Mutants of a minibinder against 3-phospho-D-glycerate guanylyltransferase

Target, from Gammaproteobacteria: MFRARSRRDECYPVSTSAVIPIKQLENAKQRLAPILDTGERNNFFRAMVEDVLTAVEACTLVDEIVVVTRDPVVADLALSYEAEILDEPDNAGLIPSVSKAAGCLANKGTNVMMFLPGDVPLVTPEELEIVLEGFGRQAGAEFMIVPASDLGGSNCIACSPPDCMEFEFGENSFRRHLAISRRLDIEPCVAKLPGIGLDVDTPEDLAELSRILMESRLESNTHRYIRESGIMERMLEDFQKIG

Starting design, 74 residues: MPTFREIVEDASLTGAELRALREAMTEEDRERLRAEAKEYIKEKLPKLSEEEKFYTIMIYGLLRVVGEELKKRR

This is the structural model for those sequences.
């Protein structure tokens, strides 16, 4: 009696690892420096990272969390979410970090790699399910991308196998990744997701985040930090002194 | 250019739209919006939720960012 073999046999589990590169907390979010002091930027970025890790941890389609970092403070935080720590490559940066993680995962037989940055605090497990549901079950390579809401950056990427893509993050990376995928004969799948689509890097992003939080009852680390840190009082005091 | 009230009370404004407003803002616009912000904050801030306060303060902070950018060009 012969076992039937379909394309990625629908009965076999698909193993998925989330890859979250976080270089360091100190000196993060420098574009927020005009409105947040150094300690505030550090703590705010930490809160966003905690919310991303919480959402990924809650997603039942993710089997493993991999945090790529050289910062021992980040590593300690990641371990509290039972993440695996992967050291940053010697040539630091987003491209080398994601590429190293993809290669390591492919070598150990992981089926799906999902990249997600640490600064998308509105990500939900439901959005991650939209990215991952049914993904990695076709015979050929698969590529899913979630752009930034302005269609400039690449805010989430799923790959099956993990190393099927070449990465070129940076300005206008969404369109570059689409072009790379097509050059590799992989038809890209695109999902536009409002939580993942808001990476928080500039004062305008922070303003948009705060507007969304006004309409939400979501208790999050980012929301709690904003409410409880005293940054609103500090900012208002500065307004009264300097125009 | 909208008024300060129109900006802070418009639930539909995106970060991209806020960036477009910042880029279009003249020094005259900024000075008007600062005066409007001071009035709005004096009148409304005690009545706002914590989240509404934060958004209002953030929009006011963007006026400060614009002011610093305009000074660098001179």
């Amino acid at each position: 009696m012969f076992r039937a073999r379909s394309r990625r046999d629908e009965c076999y589990p698909v193993s998925t690892s989330a890859v979250i590169p976080i270089k360091q907390l100190e000196n993060a979010k420098q574009r927020l420096a005009p409105i947040l002091d150094t300690g505030e930027r550090n703590n705010f970025f930490r809160a966003m990272v905690e919310d991303v890790l919480t959402a990924v941890e809650a997603c039942t389609l993710v089997d493993e969390i991999v945090v790529v970092t050289r910062d021992p403070v980040v590593a300690d935080l990641a371990l509290s979410y039972e993440a695996e720590i992967l050291d940053e490559p010697d040539n630091a940066g987003l491209i080398p970090s994601v590429s190293k993680a993809a290669g390591c995962l492919a070598n150990k037989g992981t089926n799906v790699m999902m990249f997600l940055p640490g600064d998308v605090p509105l990500v939900t497990p439901e959005e991650l399910e939209i990215v991952l549901e049914g993904f990695g079950r076709q015979a050929g390579a698969e590529f899913m991308i979630v752009p930034a809401s302005d269609l400039g950056g690449s805010n989430c990427i799923a790959c099956s196998p993990p190393d099927c893509m070449e990465f070129e993050f940076g300005e206008n990376s969404f369109r570059r990744h689409l072009a790379i995928s097509r050059r590799l004969d992989i038809e890209p799948c695109v999902a536009k997701l409002p939580g993942i689509g808001l990476d928080v890097d500039t004062p305008e992003d922070l303003a948009e985040l705060s507007r969304i939080l006004m309409e939400s009852r979501l208790e999050s680390n980012t929301h709690r930090y904003i409410r409880e840190s005293g940054i609103m009082e500090r900012m208002l005091e500065d307004f009264q002194k300097i125009g | 250019m909208p008024t300060f009230r129109e900006i802070v009370e418009d639930a539909s404004l995106t970060g991209a739209e806020l960036r477009a407003l910042r880029e279009a803002m003249t020094e005259e616009d900024r000075e008007r919006l600062r005066a409007e912000a001071k009035e709005y904050i004096k009148e409304k801030l005690p009545k706002l939720s914590e989240e509404e306060k934060f958004y209002t303060i953030m929009i006011y902070g963007l006026l400060r960012v614009v002011g610093e950018e305009l000074k660098k060009r001179r």

The site lay mainly on helices near the target's C-terminus. The binder's fourth helix covered a largely hydrophobic surface that included target Met214, Ile226, Met232, Met235 and Phe239. Its second helix and the preceding loop met a charged stretch, target Glu204, Asp205, Glu208 and Arg211. All structures and binding outcomes here were computed, and nothing was measured. Each mutant was made from, and compared with, the best design so far, called the working design.

1. Glu51Asp shortened an acidic side chain in the fourth helix, which had touched target Leu213 and Met214 and hydrogen-bonded to His223. The predicted strength of binding grew greatly, and the mutant became the working design. Asp51 kept the hydrogen bond, left Leu213 and formed a salt bridge with target Arg227. The shorter chain probably placed its carboxylate where it could serve both the histidine and the arginine.

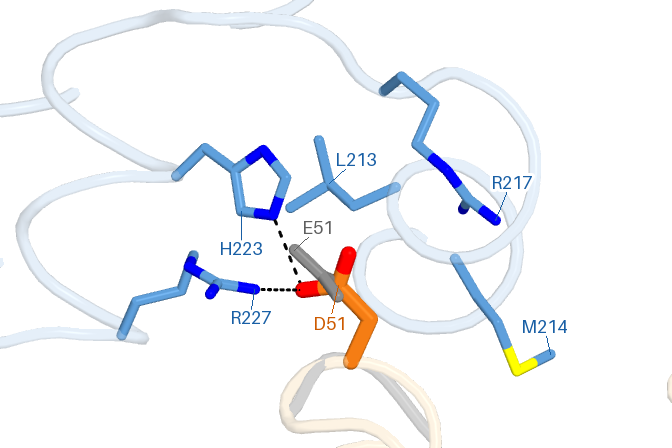
Glu51Asp, with the old side chain gray, the new one orange, and target residues including Met214, His223 and Arg227 blue. The close-ups each come from a single predicted structure, whose polar contacts are dashed; the text counts only contacts that most of the models share.

2. Arg22Glu and Asp51Gln changed two salt-bridging residues: Arg22 had paired with target Glu204, and Asp51 with target Arg227. Predicted binding trailed far behind that of the working design, which was retained. The mutant could not be placed reliably on the target. Facing one acid with another and neutralizing position 51 could each have hurt, but their effects were not separated.

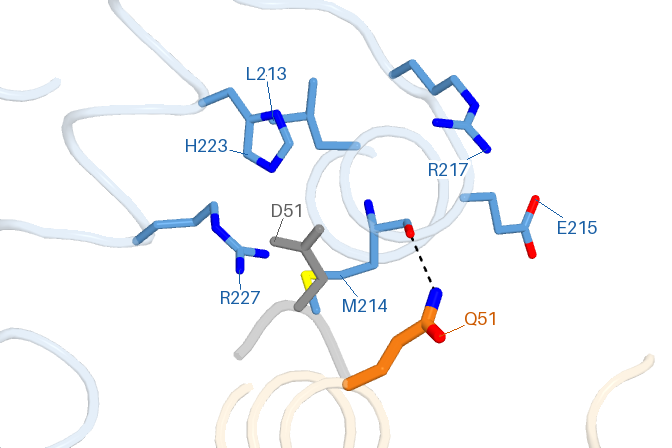
Asp51Gln beside target Met214, His223 and Arg227.

3. Ile41Val trimmed a third-helix residue that touched target Leu236, and Leu62Lys replaced a fourth-helix residue resting on target Pro203 and Glu204. According to the prediction, this mutant bound far worse than the working design, and it was dropped. No trustworthy arrangement of the complex emerged, so there were no contacts to show whether the lost methyl group or the added charge mattered more.

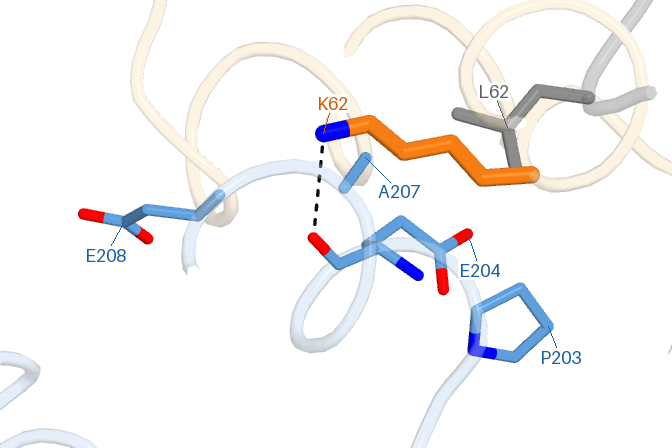
Leu62Lys near target Pro203, Glu204 and Ala207.

4. Phe54Arg replaced a fourth-helix ring that lay among target Leu206, Ser210, Ile226, Ile231, Met232 and Met235. The prediction classified the mutant as strongly affinity-reducing, and Phe54 stayed. Arg54 still touched Ile226 and Met232 but came up against target Arg227. A positive charge in a mostly nonpolar site, next to another positive charge, was the likely cost.

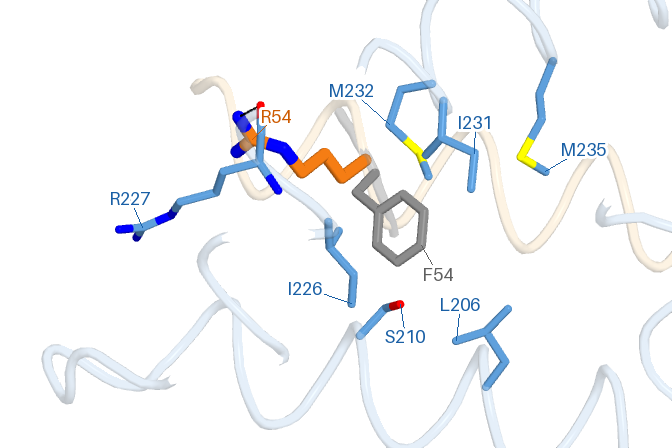
Phe54Arg among target Ile226, Arg227 and Met232.

5. Ala35Gly altered a third-helix residue with no lasting target contact, and Arg64Met replaced a fourth-helix residue that touched the target's terminal Gly243. The thing to know about this pair was that it left the predicted interaction about the same, and it was not kept. Neither new residue held a target contact, which suggested that the one between Arg64 and Gly243 had contributed little.

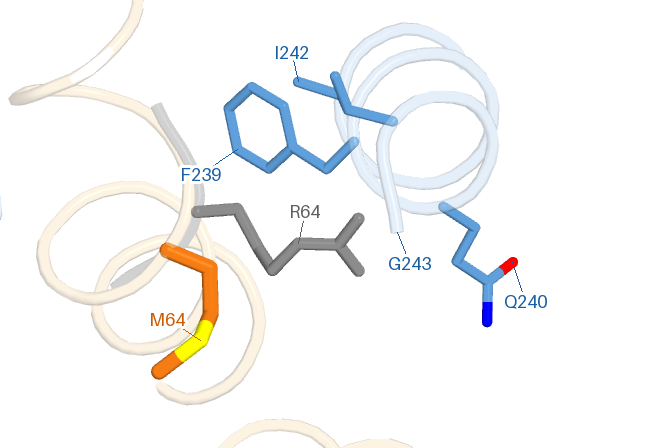
Arg64Met near target Phe239, Ile242 and Gly243.

6. Phe54Ile and Ile57Ala shrank two side chains a helical turn apart. Phe54 had occupied the patch around target Ile226 and Ile231, while Ile57 had touched target Met232, Met235, Leu236 and Phe239. Once both were introduced, the binder became a tighter one in the prediction, and it took over as the working design. Ile54 lay against target Ile226, Arg227 and Met232, Ala57 kept all its neighbors except Phe239, and binder Lys38 and Ile41 now reached that ring. Smaller nonpolar groups may have let the helices settle differently, though neither mutation could be credited alone.

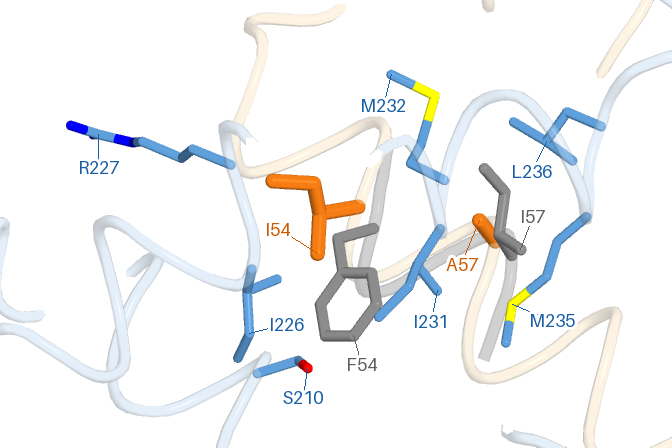
Phe54Ile and Ile57Ala with target Ile226, Arg227, Met232, Met235 and Leu236.

7. Leu13Arg changed a loop residue whose backbone hydrogen-bonded to target Arg211, and Glu52Asp shortened a fourth-helix residue lying against target Met214. The computed strength of binding shrank sharply, and the working design stood. Neither new residue kept a steady hold on the target. Arg13 may have been repelled by Arg211, and Asp52 may have been too short to reach Met214; either could have caused the loss.

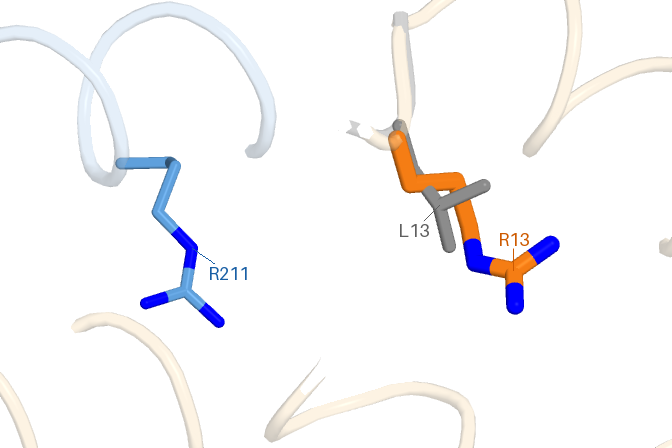
Leu13Arg beside target Arg211.

8. Glu52Trp put a large aromatic group in place of the glutamate that touched target Met214. Modelled binding fell far short of the working design's, so Glu52 stayed. Trp52 still met Met214, while binder Lys42 and Leu45 lost their contacts with target Phe239 and Leu236, respectively. This hinted at a shift of the third helix, but the local contacts did not explain so large a drop.

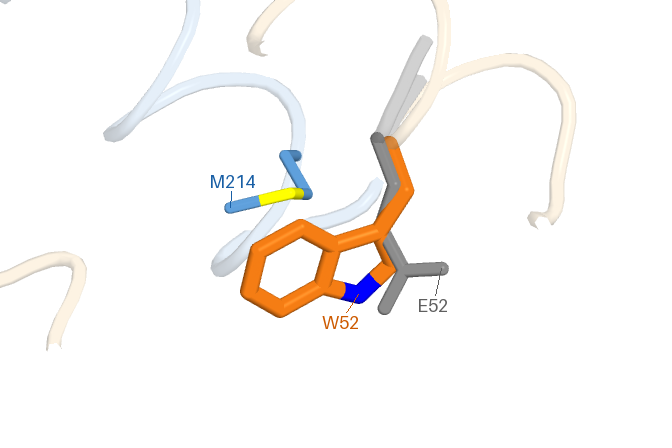
Glu52Trp beside target Met214.

9. Leu13Tyr changed the loop residue bonded to target Arg211, and Tyr60Met replaced a fourth-helix ring that leaned on target Phe239. According to the prediction, the mutant bound much as the working design did, and it was not adopted. Tyr13 preserved the backbone hydrogen bond, and Met60 touched target Leu236 as well as Phe239. The loop bond apparently did not require leucine, nor the Phe239 contact an aromatic partner.

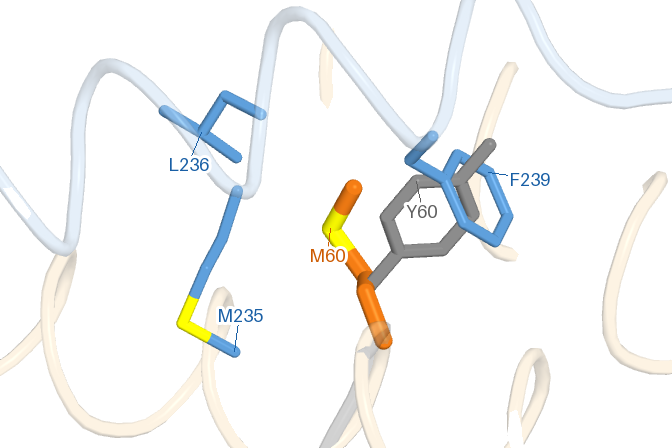
Tyr60Met with target Met235, Leu236 and Phe239.

10. Leu62Asn introduced a polar amide where leucine had rested on target Pro203 and Glu204. The computed classification was affinity-reducing, by a wide margin, and Leu62 was retained. Asn62 stayed against both residues and hydrogen-bonded to their backbone, but binder Lys38 and Lys42 left target Phe239 as Phe4 and Leu45 met it. The loss may have come from this wider rearrangement, since the local contacts gave no clear reason.

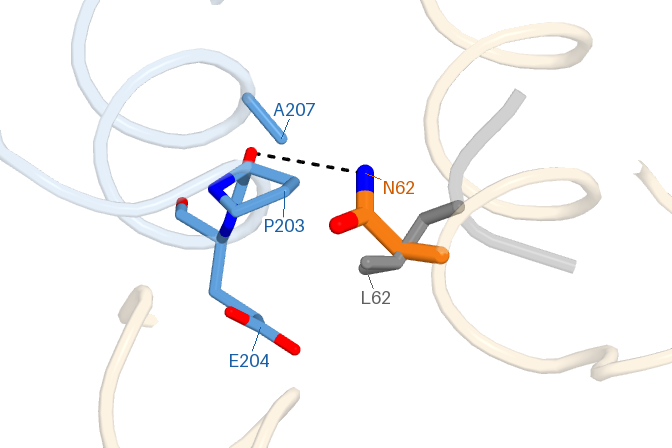
Leu62Asn near target Pro203, Glu204 and Ala207.

11. Ala11Leu enlarged a loop residue that touched target Arg211, and Tyr60Ala removed the ring lying against target Phe239. The point to note was that the pair strengthened the predicted interaction, and both mutations were carried forward. Leu11 had no persistent target contact. Ala60 still touched Phe239, now joined by binder Arg34, Ala37 and Leu63. A small residue at position 60 plausibly made room for the target's ring between the third and fourth helices, although no mutant isolated that effect.

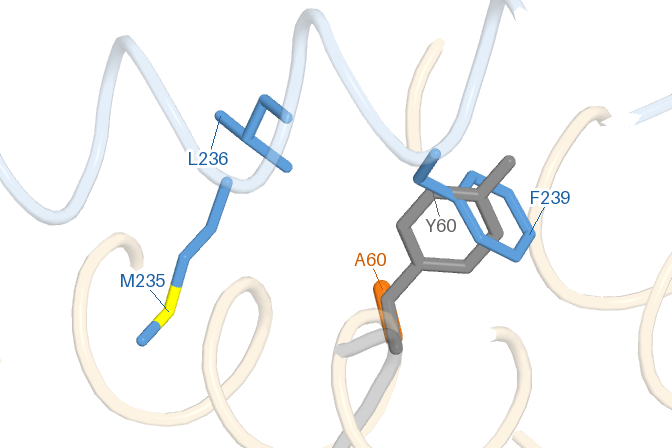
Tyr60Ala with target Met235, Leu236 and Phe239.

12. Lys53Arg and Ala60Thr changed fourth-helix residues that touched target Met232 and Phe239, respectively. With both introduced, the binder was predicted to be neither tighter nor weaker, and the working design remained. Each new residue kept its predecessor's partner. Arginine probably offered Met232 the same sort of aliphatic stem as lysine, and threonine seemed small enough to sit beside Phe239.

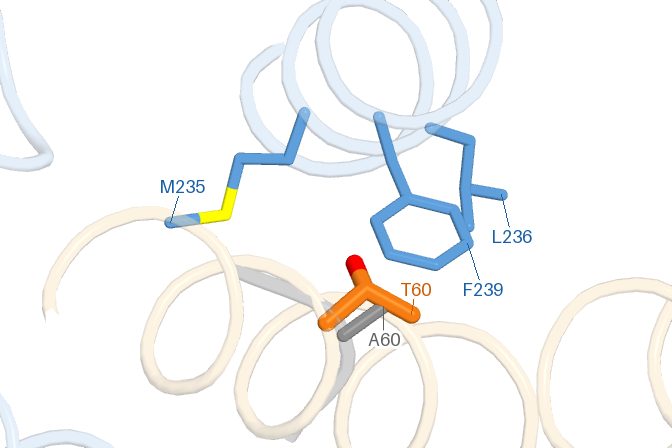
Ala60Thr with target Met235, Leu236 and Phe239.

13. Arg22Lys exchanged the second-helix residue salt-bridged to target Glu204, and Leu62Phe enlarged the residue on target Pro203 and Glu204. The expected strength of binding persisted, and neither mutation was kept. Lys22 maintained the salt bridge, while Phe62 touched Glu204 but no longer Pro203. A positive charge at position 22 seemed to matter more than which side chain supplied it.

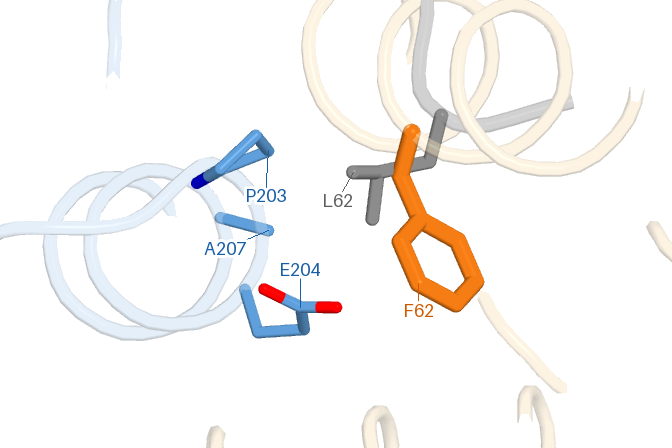
Leu62Phe near target Pro203, Glu204 and Ala207.

14. Ile54Leu moved the branch point of a side chain touching target Ile226, Arg227 and Met232, and Leu63His replaced a neighbor of target Phe239. Predicted binding trailed that of the working design, and the pair was set aside. Leu54 lost the Arg227 contact, and His63 did not engage the target steadily. Either a poorer fit at position 54 or less nonpolar cover for Phe239 could have been responsible.

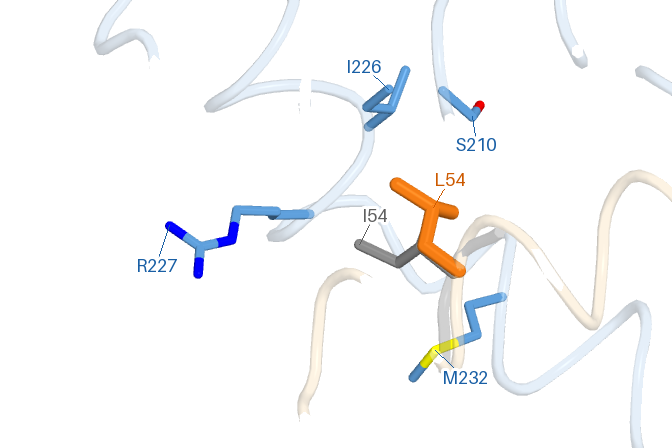
Ile54Leu among target Ile226, Arg227 and Met232.

15. Leu62Asn was made again, now in the design carrying Leu11 and Ala60, where Leu62 still touched target Pro203 and Glu204. According to the prediction, it bound about as well as the working design, which was left unchanged. Asn62 again hydrogen-bonded to the backbone of both residues, but this time no contacts with target Phe239 were lost. The contrast with mutant 10 suggested that the cost of this mutation depended on how the rest of the binder was seated.

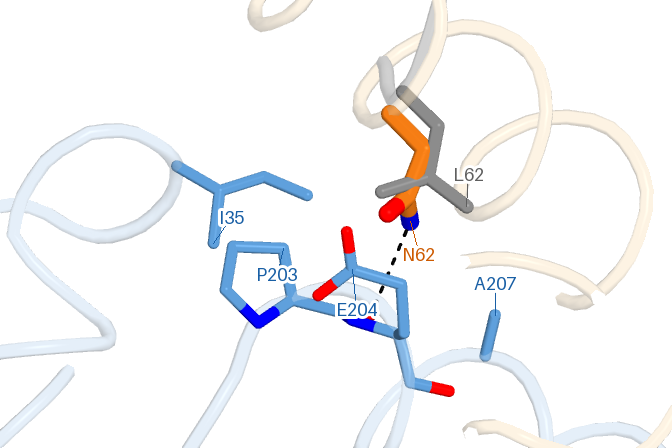
Leu62Asn with target Ile35, Pro203, Glu204 and Ala207.

16. Asp51Glu lengthened the acid that engaged target His223 and Arg227, and Ile54Trp enlarged the residue against target Ile226, Arg227 and Met232. The mutant's predicted class was strongly affinity-reducing, and it was discarded. Glu51 kept the His223 hydrogen bond but lost the salt bridge. Trp54 hydrogen-bonded to target Ser210 and reached Ile231, yet also left Arg227. Mutant 1 made the lost salt bridge a likely contributor, while the tryptophan's share remained unknown.

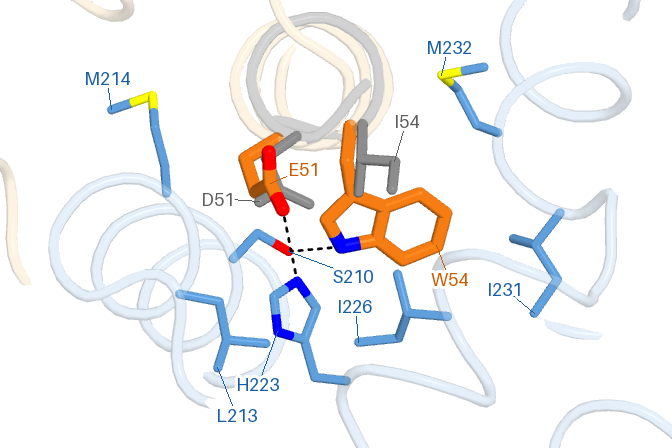
Ile54Trp and Asp51Glu with target Ser210, Met214, His223, Ile226 and Met232.

17. Gly61Ala added a methyl group at a fourth-helix position that had only grazed target Ile35. The main observation was that it left the modelled interaction essentially as strong as before, so Gly61 stayed. Ala61 lay against target Ile35 and Met235. There appeared to be room for the methyl group, but little to gain from filling it.

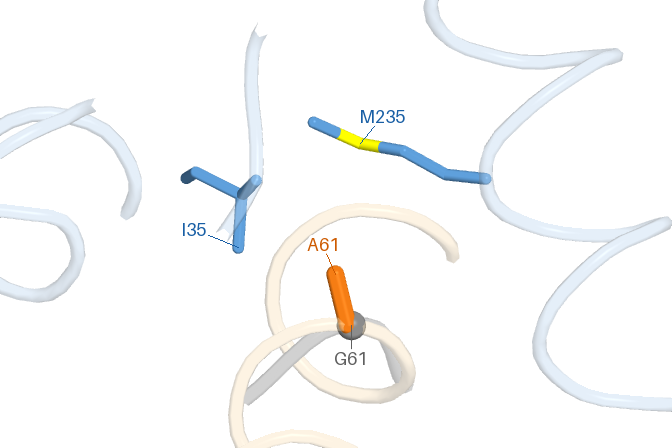
Gly61Ala with target Ile35 and Met235.

18. Glu50Trp replaced an acid near the start of the fourth helix that sat close to the like-charged target Glu233. Once it was introduced, predicted binding became neither tighter nor weaker, and the mutation was not adopted. Trp50 spread over target Arg227, Met232 and Glu233 and hydrogen-bonded to the Arg227 backbone. The contacts did not explain why added packing and the removal of a possible repulsion brought no gain.

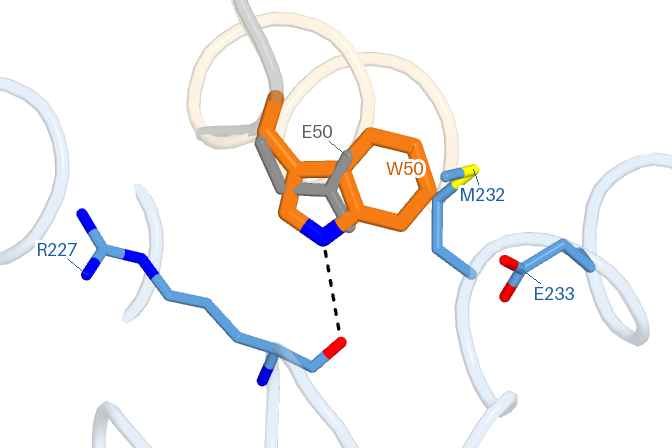
Glu50Trp with target Arg227, Met232 and Glu233.

The best design overall was mutant 11, which carried Ala11Leu, Glu51Asp, Phe54Ile, Ile57Ala and Tyr60Ala. It was predicted to bind far better than the starting design, with a confidently modelled interface.

Final design: MPTFREIVEDLSLTGAELRALREAMTEEDRERLRAEAKEYIKEKLPKLSEDEKIYTAMIAGLLRVVGEELKKRR

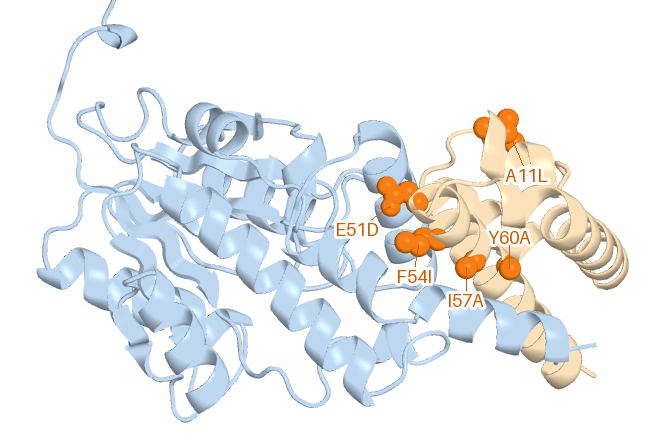
The whole final complex, with the target pale blue, the binder pale orange and the side chains that differ from the start as orange spheres.

The predictions favored a binder whose fourth helix combined one well-placed charge with compact nonpolar side chains. The clearest preference was for aspartate at binder position 51, engaging target His223 and Arg227. Binder Ile54 and Ala57 were favored as a pair around target Met232. A small residue at position 60, alanine or threonine, suited designs in which Leu63 and the third helix surrounded target Phe239, though it was only tested alongside Leu11. Binder Tyr55 and Met58 lay against target Ala207 and its neighbors but were never varied. At the charged end of the site, the favored designs kept arginine or lysine at position 22 facing target Glu204, and backbone hydrogen bonds to target Glu208 and Arg211.

The predictions disfavored arginine at binder position 54 and tryptophan at 52, each tested alone. Paired mutations also cautioned against acid at 22, arginine at 13, lysine at 62, aspartate at 52, histidine at 63, and leucine or tryptophan at 54. Leucine was the dependable choice at 62, where asparagine was tolerated in only one of two backgrounds. Extra contacts from positions 50 and 61 added no predicted affinity, suggesting that fit and charge placement mattered more than simply touching more of this target.